Side-chain replacements in an antibody Fv against a Hymenobacter cyclase

The target is a cyclase from Hymenobacter, possibly a single domain of it: MANPTPVHSITTHEVADFATWKKAFDAAAPIRARHGLQVHGVYSAPDNANLVTIHGEAPSLEAIQGHFADPEFHAAMKGAGVKSAPDTKMLHKHA

The starting Fv is: VH: QVQLVQSGAEVKKPGASVKVSCKASGYTFTDYFMNWVRQAPGQGLEWMGDIDLKNGATQYDKKFQGRVTMTRDTSISTAYMELSRLRSDDTAVYYCARAPLRYDEVGYFDVWGQGTTVTVSS VL: DIQMTQSPSFLSASVGDRVTITCRASQGIFSKLAWYQQKPEKAPKRLIYAASSLSSGVPSRFSGSGSGTEFTLTISSLQPEDFATYYCQQLLDVWWTFGQGTKLEIK

Computed backbone of the complex, before any changes:
């Protein structure tokens, strides 16, 4: 696709331990950078510190697909302690 | 020839543990993830978890967290799945399946073991 | 969790028929979907990966299509060896979910 519109993602999953997950997440920053992904925020639920939501942005849907297809991304997520399937929303920003 | 050969059938009592092995040959063992999938009689396929064979990091489906342990011994190209505190509804065929670490195939199971029948009976 | 729902659960067909099996995801998964064939008492065999890519050694009568939430497996002309149970599997992120299966029977 030529001239793609930037895509925002909202990903929520439960983790076993936030601090452990955050270390793995931060260490994966070079992988995200390779695909042009930016992180705008990392959040936890007030009533469950291990329910994590990530707001990210990518230059295109193709960039997000490339990130999910990257073997290094899959390897980085092993041991991060994700306890549930990620719920990911792909969104266009309007405001 | 790429092969995954699993250990033989097991009969266990409730409360016991079972450890299933999966020996790989014909390829570089640590270039793949190993997945474990089970299938109860007459039922569909159920993913249990996986292991990065290079560094031993694991990920388990929440249904099995606390009861499953996946390990490997790279010196003999063998992956293991141990399930503890067995119940009768753990009766199933247990498969290992490798997943490539290639961009266009990452995560898709391309080679499966023959299956190991585990029967849990009181 | 991403739920994968196959339809139909059962399908009866004749040799030579064109058959389609559908798989629906509870959320968008791009094209991160695989199809597997399983014969009785045998391990599953991968047919299709990335929704439409044919695995090595799989006959060209098999094809896959779809993206997002709806996917199909098509067998253009059934052969006797194609009677089996078929499973879809989503692989969007790092979690793998199978559909419940579609059993394809003779007649």
């Amino acid at each position: 696709m030529a001239n793609p519109t930037p895509v925002h993602s909202i990903t929520t999953h439960e983790v076993a331990d936030f601090a452990t997950w955050k270390k793995a997440f931060d260490a994966a920053a070079p992988i995200r950078a390779r695909h042009g992904l930016q992180v705008h925020g990392v959040y936890s639920a007030p009533d469950n510190a291990n329910l994590v939501t990530i707001h990210g942005e990518a230059p295109s849907l193709e960039a997000i697909q490339g990130h999910f297809a990257d073997p290094e991304f899959h390897a980085a997520m092993k041991g991060a302690g994700v306890k549930s399937a990620p719920d990911t929303k792909m969104l266009h920003k309007h405001a | 020839q790429v092969q995954l050969v699993q250990s033989g059938a097991e009969v266990k009592k409730p409360g016991a543990s079972v450890k299933v092995s999966c020996k790989a040959s014909g390829y570089t063992f640590t270039d793949y993830f190993m997945n474990w999938v089970r299938q109860a009689p007459g039922q569909g396929l159920e993913w249990m978890g996986d292991i990065d064979l290079k560094n031993g990091a694991t990920q388990y489906d929440k249904k099995f967290q606390g009861r499953v342990t996946m390990t490997r011994d790279t010196s003999i190209s063998t992956a293991y799945m141990e399930l503890s505190r067995l119940r009768s509804d753990d009766t199933a065929v247990y498969y290992c399946a490798r997943a490539p670490l290639r961009y266009d195939e990452v995560g898709y199971f391309d080679v499966w073991g023959q299956g190991t029948t585990v029967t849990v009976s009181s | 969790d991403i739920q994968m729902t196959q339809s139909p659960s059962f399908l009866s067909a004749s040799v030579g028929d064109r058959v389609t099996i559908t798989c629906r995801a509870s959320q968008g998964i791009f094209s991160k979907l695989a199809w597997y064939q399983q014969k009785p008492e045998k391990a599953p065999k991968r047919l299709i990966y990335a929704a439409s890519s044919l695995s090595s050694g799989v006959p060209s009568r098999f094809s896959g299509s779809g993206s997002g939430t709806e996917f199909t497996l098509t067998i253009s002309s059934l052969q006797p060896e194609d009677f089996a149970t078929y499973y879809c599997q989503q692989l969007l992120d790092v979690w793998w979910t199978f559909g419940q299966g579609t059993k394809l029977e003779i007649k």

The site centres on target residues L61 to M90. Largely helical segments present Q65, F68, P71, H74 and K78, a loop runs from V82 to P86, and a strand carries T88 and M90. Binder residues are marked VH or VL, and numbering is sequential along each chain rather than by an antibody scheme. Every structure and binding outcome here is computed, not measured. Each variant is built on, and compared with, the current lead, initially the starting Fv.

Variant 1. When you put VH L101→F/Y103→F into the binder, predicted affinity falls sharply. In the lead, VH L101 grazes target P71, while VH Y103 rests against target A69, D70 and P71. The variant cannot be placed reliably on the target, so the added bulk at 101 and the missing hydroxyl at 103 both remain possible causes.

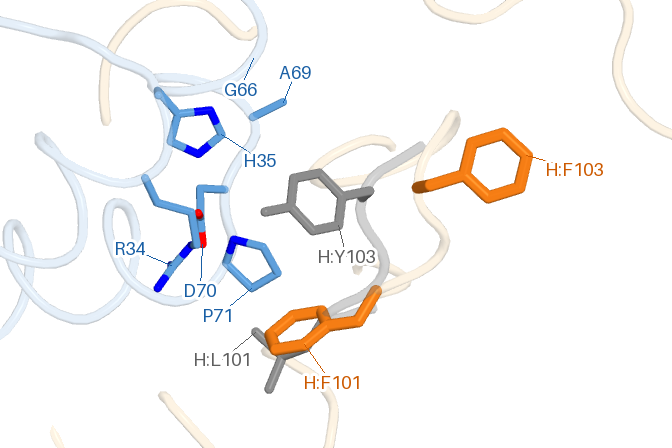
VH L101→F/Y103→F is shown with old side chains in gray, new ones in orange and target residues, including A69, D70 and P71, in blue. In every panel, a dashed line is a polar contact in that particular model; the text goes by what most predictions agree on, which may be fewer bonds.

Variant 2. Predicted binding after VL V94→H is far worse than that of the current lead. The valine nestles against target F73, H74 and M77. Histidine is larger and more polar, and probably suits this mostly hydrophobic spot poorly, though no dependable pose emerges to confirm it.

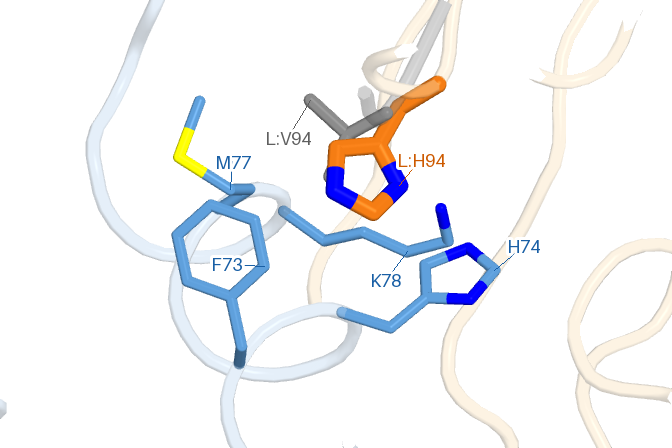
VL V94→H is shown with target F73, H74, M77 and K78.

Variant 3. With VL Q27→Y, modelled binding deteriorates greatly relative to the lead. The glutamine only brushes target P86, D87 and T88, and the tyrosine's placement is uncertain. Such light contact does not explain so large a loss.

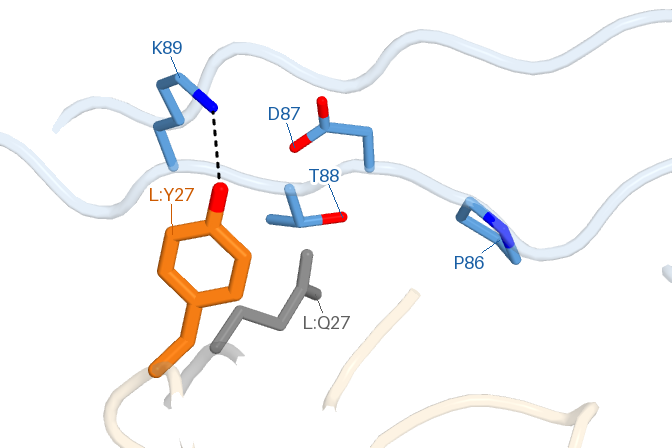
VL Q27→Y is shown beside target P86 to K89.

Variant 4. The complex bearing VH Y103→M is predicted to be much looser than the lead's. No trustworthy pose results, but a flexible methionine plausibly cannot reproduce the flat surface that tyrosine offers target A69, D70 and P71. Aromatic rings often stack well against proline.

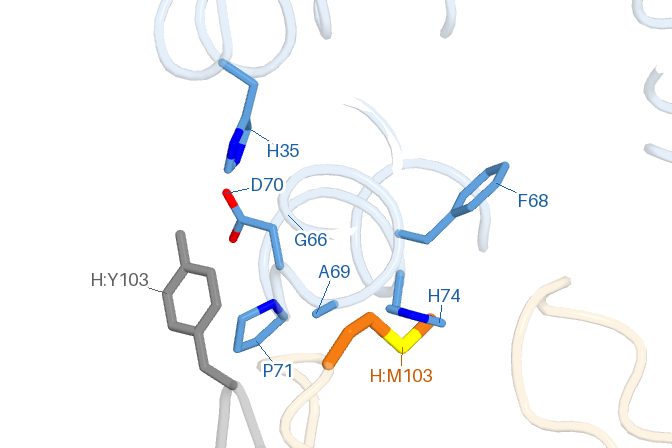
VH Y103→M is overlaid on the lead's pose near target A69, D70 and P71.

Variant 5. When you introduce VH Y103→H/VL L92→W, computed affinity drops steeply. One replacement puts a smaller, more polar ring where tyrosine meets target P71, and the other enlarges a side chain already touching target F68. The new arrangement is unresolved, and either could be responsible.

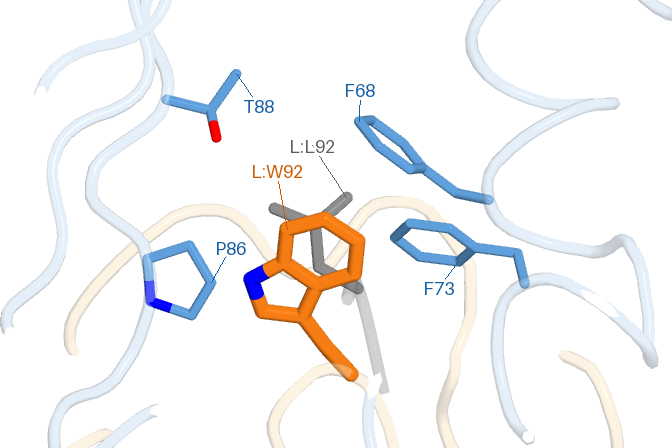
VL L92→W is shown with target F68, F73, P86 and T88.

Variant 6. Binding after VH D50→A is expected to be far weaker than the lead's. The aspartate forms a salt bridge with target K78, which alanine cannot do. Although the variant has no reliable pose, this single replacement suggests that the lysine needs its charged partner.

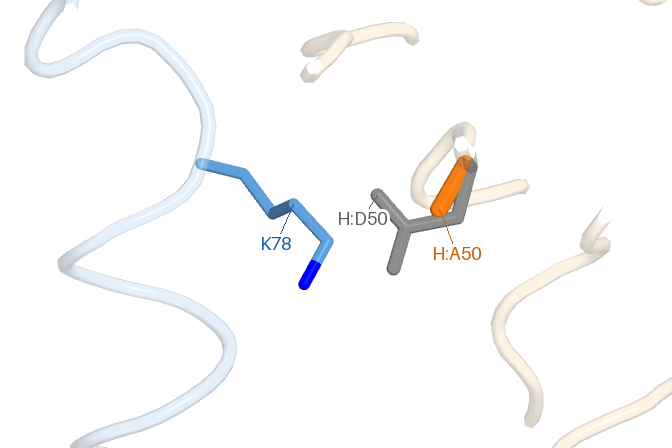
VH D50→A is overlaid on the lead's pose beside target K78.

Variant 7. With VH F33→Y/VL F30→Y, predicted binding deteriorates severely. VH F33 lies against target H74, A75 and K78, and VL F30 against target L61, I64, Q65, F68 and M90. Each ring gains a hydroxyl, which may be costly to bury without a hydrogen-bond partner, but no firm model shows which matters.

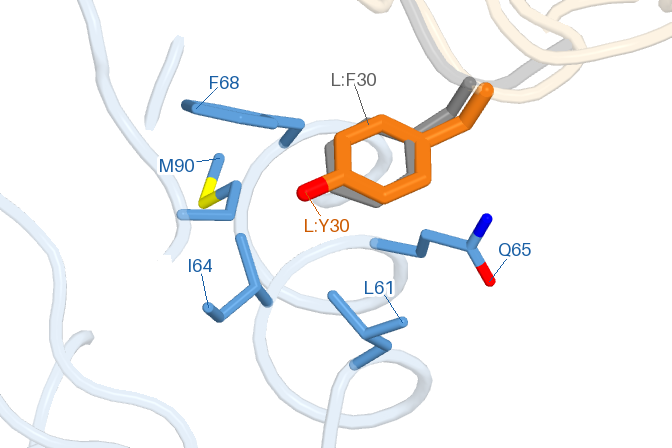
VL F30→Y is overlaid on the lead's pose among target L61, I64, Q65, F68 and M90.

Variant 8. The complex bearing VH A57→V/VL W96→S is predicted to be looser than the lead's. VH A57 sits against target K78, whereas valine only skims K78 and G79. Serine gives up the tryptophan's contact with target H74. VL V94 gains a backbone hydrogen bond to target K78, but VH T58 loses its own to target G79, and VL D93 and V94 slip off target F68 and F73 respectively. Neither replacement can be blamed alone.

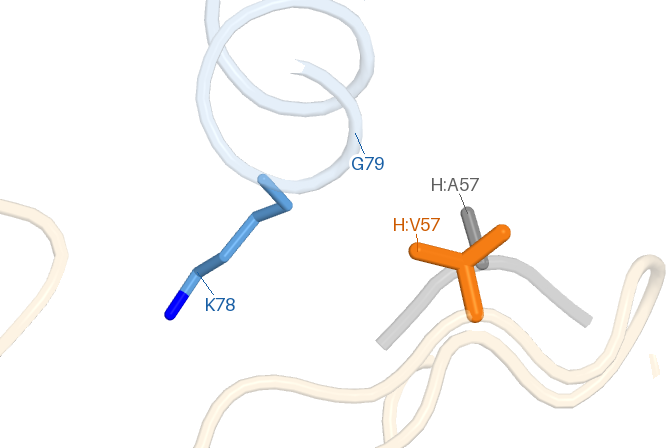
VH A57→V is shown with target K78 and G79.

Variant 9. When you put VH V106→Y/VL W95→D into the binder, predicted affinity falls a long way. VH V106 fits against target A69, P71 and H74, and VL W95 spans the target loop from V82 to P86. Tyrosine may crowd the first site and aspartate may leave the second uncovered, though the variant's contacts are unknown.

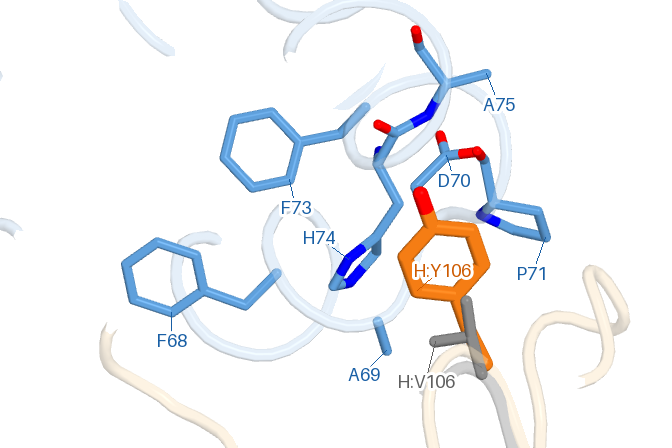
VH V106→Y is overlaid on the lead's pose near target A69, P71 and H74.

Variant 10. Computed binding after VH F33→E/VL Q27→Y is worse than the lead's. Glutamate removes the ring that meets target H74, A75 and K78, and tyrosine again replaces the glutamine near target T88. The loss is milder than with VL Q27→Y alone, perhaps because glutamate attracts target K78, but the pose is too uncertain to tell.

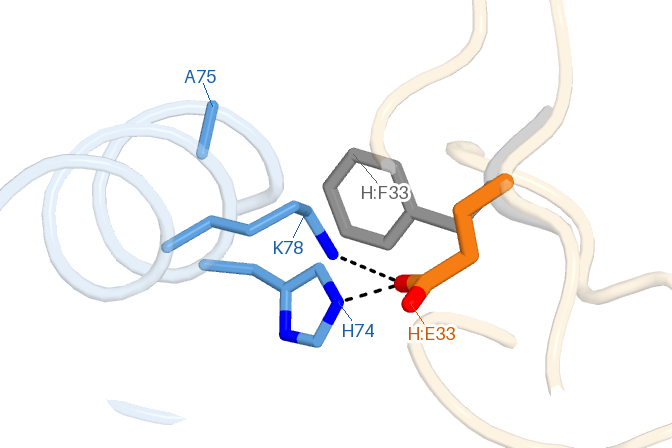
VH F33→E is shown with target H74, A75 and K78.

Variant 11. With VH A57→Y/Y103→F, modelled binding deteriorates sharply. A large ring replaces the methyl group beside target K78, and the ring at target P71 loses its hydroxyl. Both variants carrying VH F103 fare badly and lack a credible pose, which casts suspicion on that replacement without isolating it.

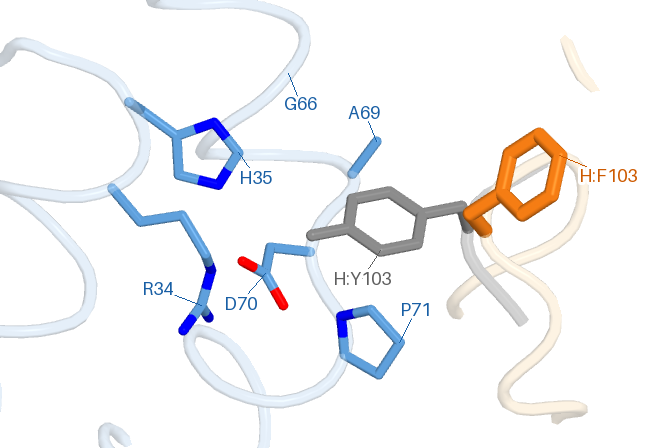
VH Y103→F is overlaid on the lead's pose near target A69, D70 and P71.

Variant 12. The complex bearing VH V106→N/VL W95→Y is expected to be much looser than the lead's. Asparagine brings a polar amide to where valine meets target A69, P71 and H74, and tyrosine offers the target's V82 to P86 loop less surface than tryptophan. Either may weaken packing, although the new geometry is undetermined.

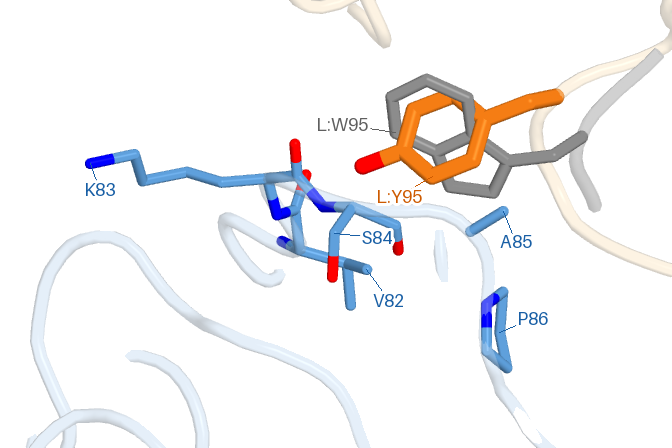
VL W95→Y is overlaid on the lead's pose along target V82 to P86.

Variant 13. When you introduce VL G28→S/F30→L, predicted affinity rises sharply. Serine lightly touches target M90, where glycine has no steady contact. Leucine lets go of target I64 but keeps L61, Q65, F68 and M90. Elsewhere, VL D93 gains a hydrogen bond to target T88, while VH T58 loses its backbone bond to target G79. Serine may stiffen CDR-L1 and leucine may let it settle better, but their effects cannot be separated. This variant becomes the current lead.

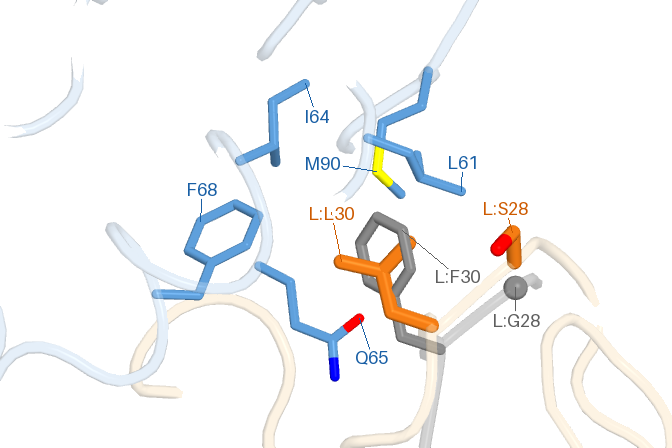
VL G28→S/F30→L is shown with target L61, I64, Q65, F68 and M90.

Variant 14. Predicted binding after VH A57→N is better than that of the current lead. Asparagine keeps alanine's contact with target K78 and extends to G79, while VH Q65 comes to rest on target K83. A modest polar side chain may suit the accessible backbone around a glycine. The replacement is carried forward.

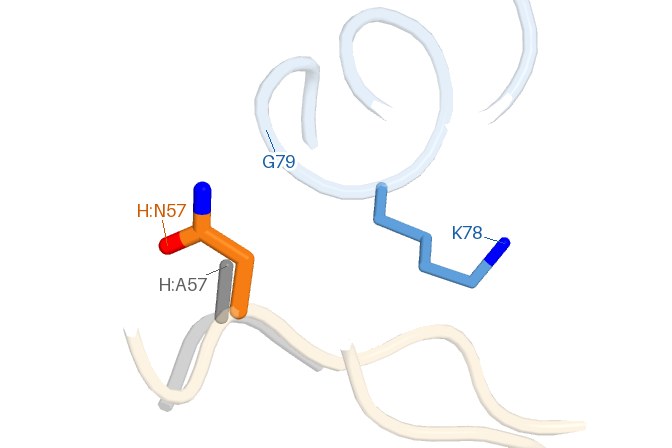
VH A57→N is shown with target K78 and G79.

Variant 15. With VH Y103→W, computed binding deteriorates greatly. In this lead the tyrosine only grazes target P71, so lost contact alone hardly explains the result. The larger indole may not fit, but the variant cannot be positioned with confidence.

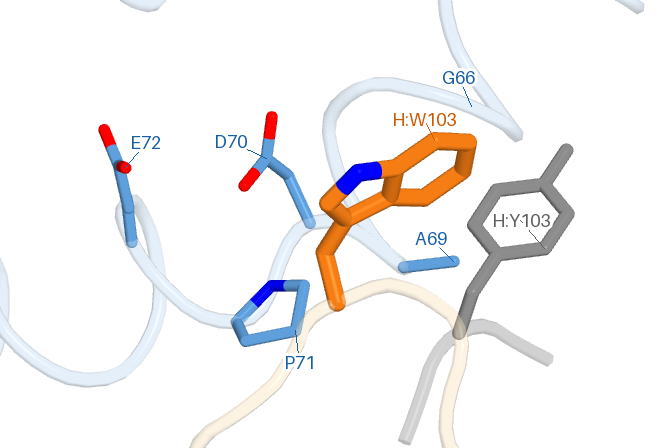
VH Y103→W is overlaid on the lead's pose near target G66, A69, D70 and P71.

Variant 16. The complex bearing VH L101→I/VL S31→N is predicted to be tighter than the lead's. Isoleucine, like leucine, just reaches target P71, whereas asparagine turns serine's glancing contact with target Q65 into close packing. VH Y103 now settles on target G66 and P71, and VL K32 on target F68, while VH Q65 leaves target K83. The gain could come from the longer asparagine, a subtly reshaped CDR-H3, or both. Both replacements are kept.

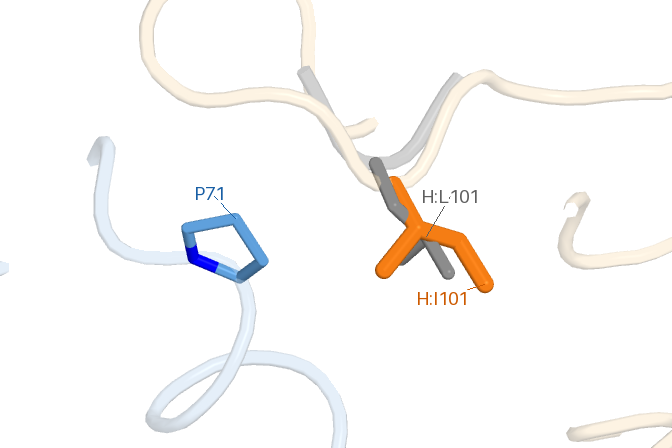
VH L101→I is shown beside target P71.

The best design is variant 16, which carries VH A57→N/L101→I and VL G28→S/F30→L/S31→N. It has a confidently modelled interface and is predicted to bind far better than the starting Fv. Its sequence is: VH: QVQLVQSGAEVKKPGASVKVSCKASGYTFTDYFMNWVRQAPGQGLEWMGDIDLKNGNTQYDKKFQGRVTMTRDTSISTAYMELSRLRSDDTAVYYCARAPIRYDEVGYFDVWGQGTTVTVSS VL: DIQMTQSPSFLSASVGDRVTITCRASQSILNKLAWYQQKPEKAPKRLIYAASSLSSGVPSRFSGSGSGTEFTLTISSLQPEDFATYYCQQLLDVWWTFGQGTKLEIK

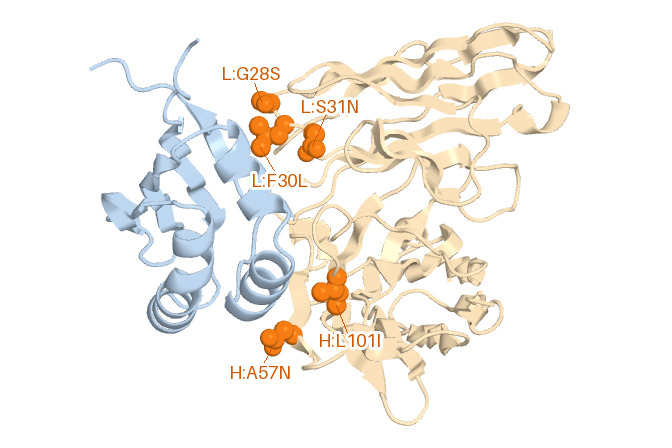
The whole final complex is shown with the target in pale blue, the binder in pale orange and side chains that differ from the start as orange spheres.

For this target, the predictions favor an aspartate at VH 50 to pair with target K78, with VH F33, N57 and Q59 packed around the same lysine. They favor tyrosine at VH 103 over methionine or tryptophan beside target P71, and a compact hydrophobic valine at VL 94 against target F73, H74 and M77. Target T88 takes polar partners, with VL D93 hydrogen-bonding to it and VL Q27 to its backbone in the final model.

On the less direct evidence of paired replacements, the predictions also favor valine at VH 106, a broad tryptophan at VL 95 across the target's V82 to P86 loop, and VL S28, L30 and N31 facing target Q65, F68 and M90. They argue against removing the salt bridge, putting histidine at VL 94 or introducing bulkier aromatic residues at the positions tried, since every variant that does so is expected to bind more weakly.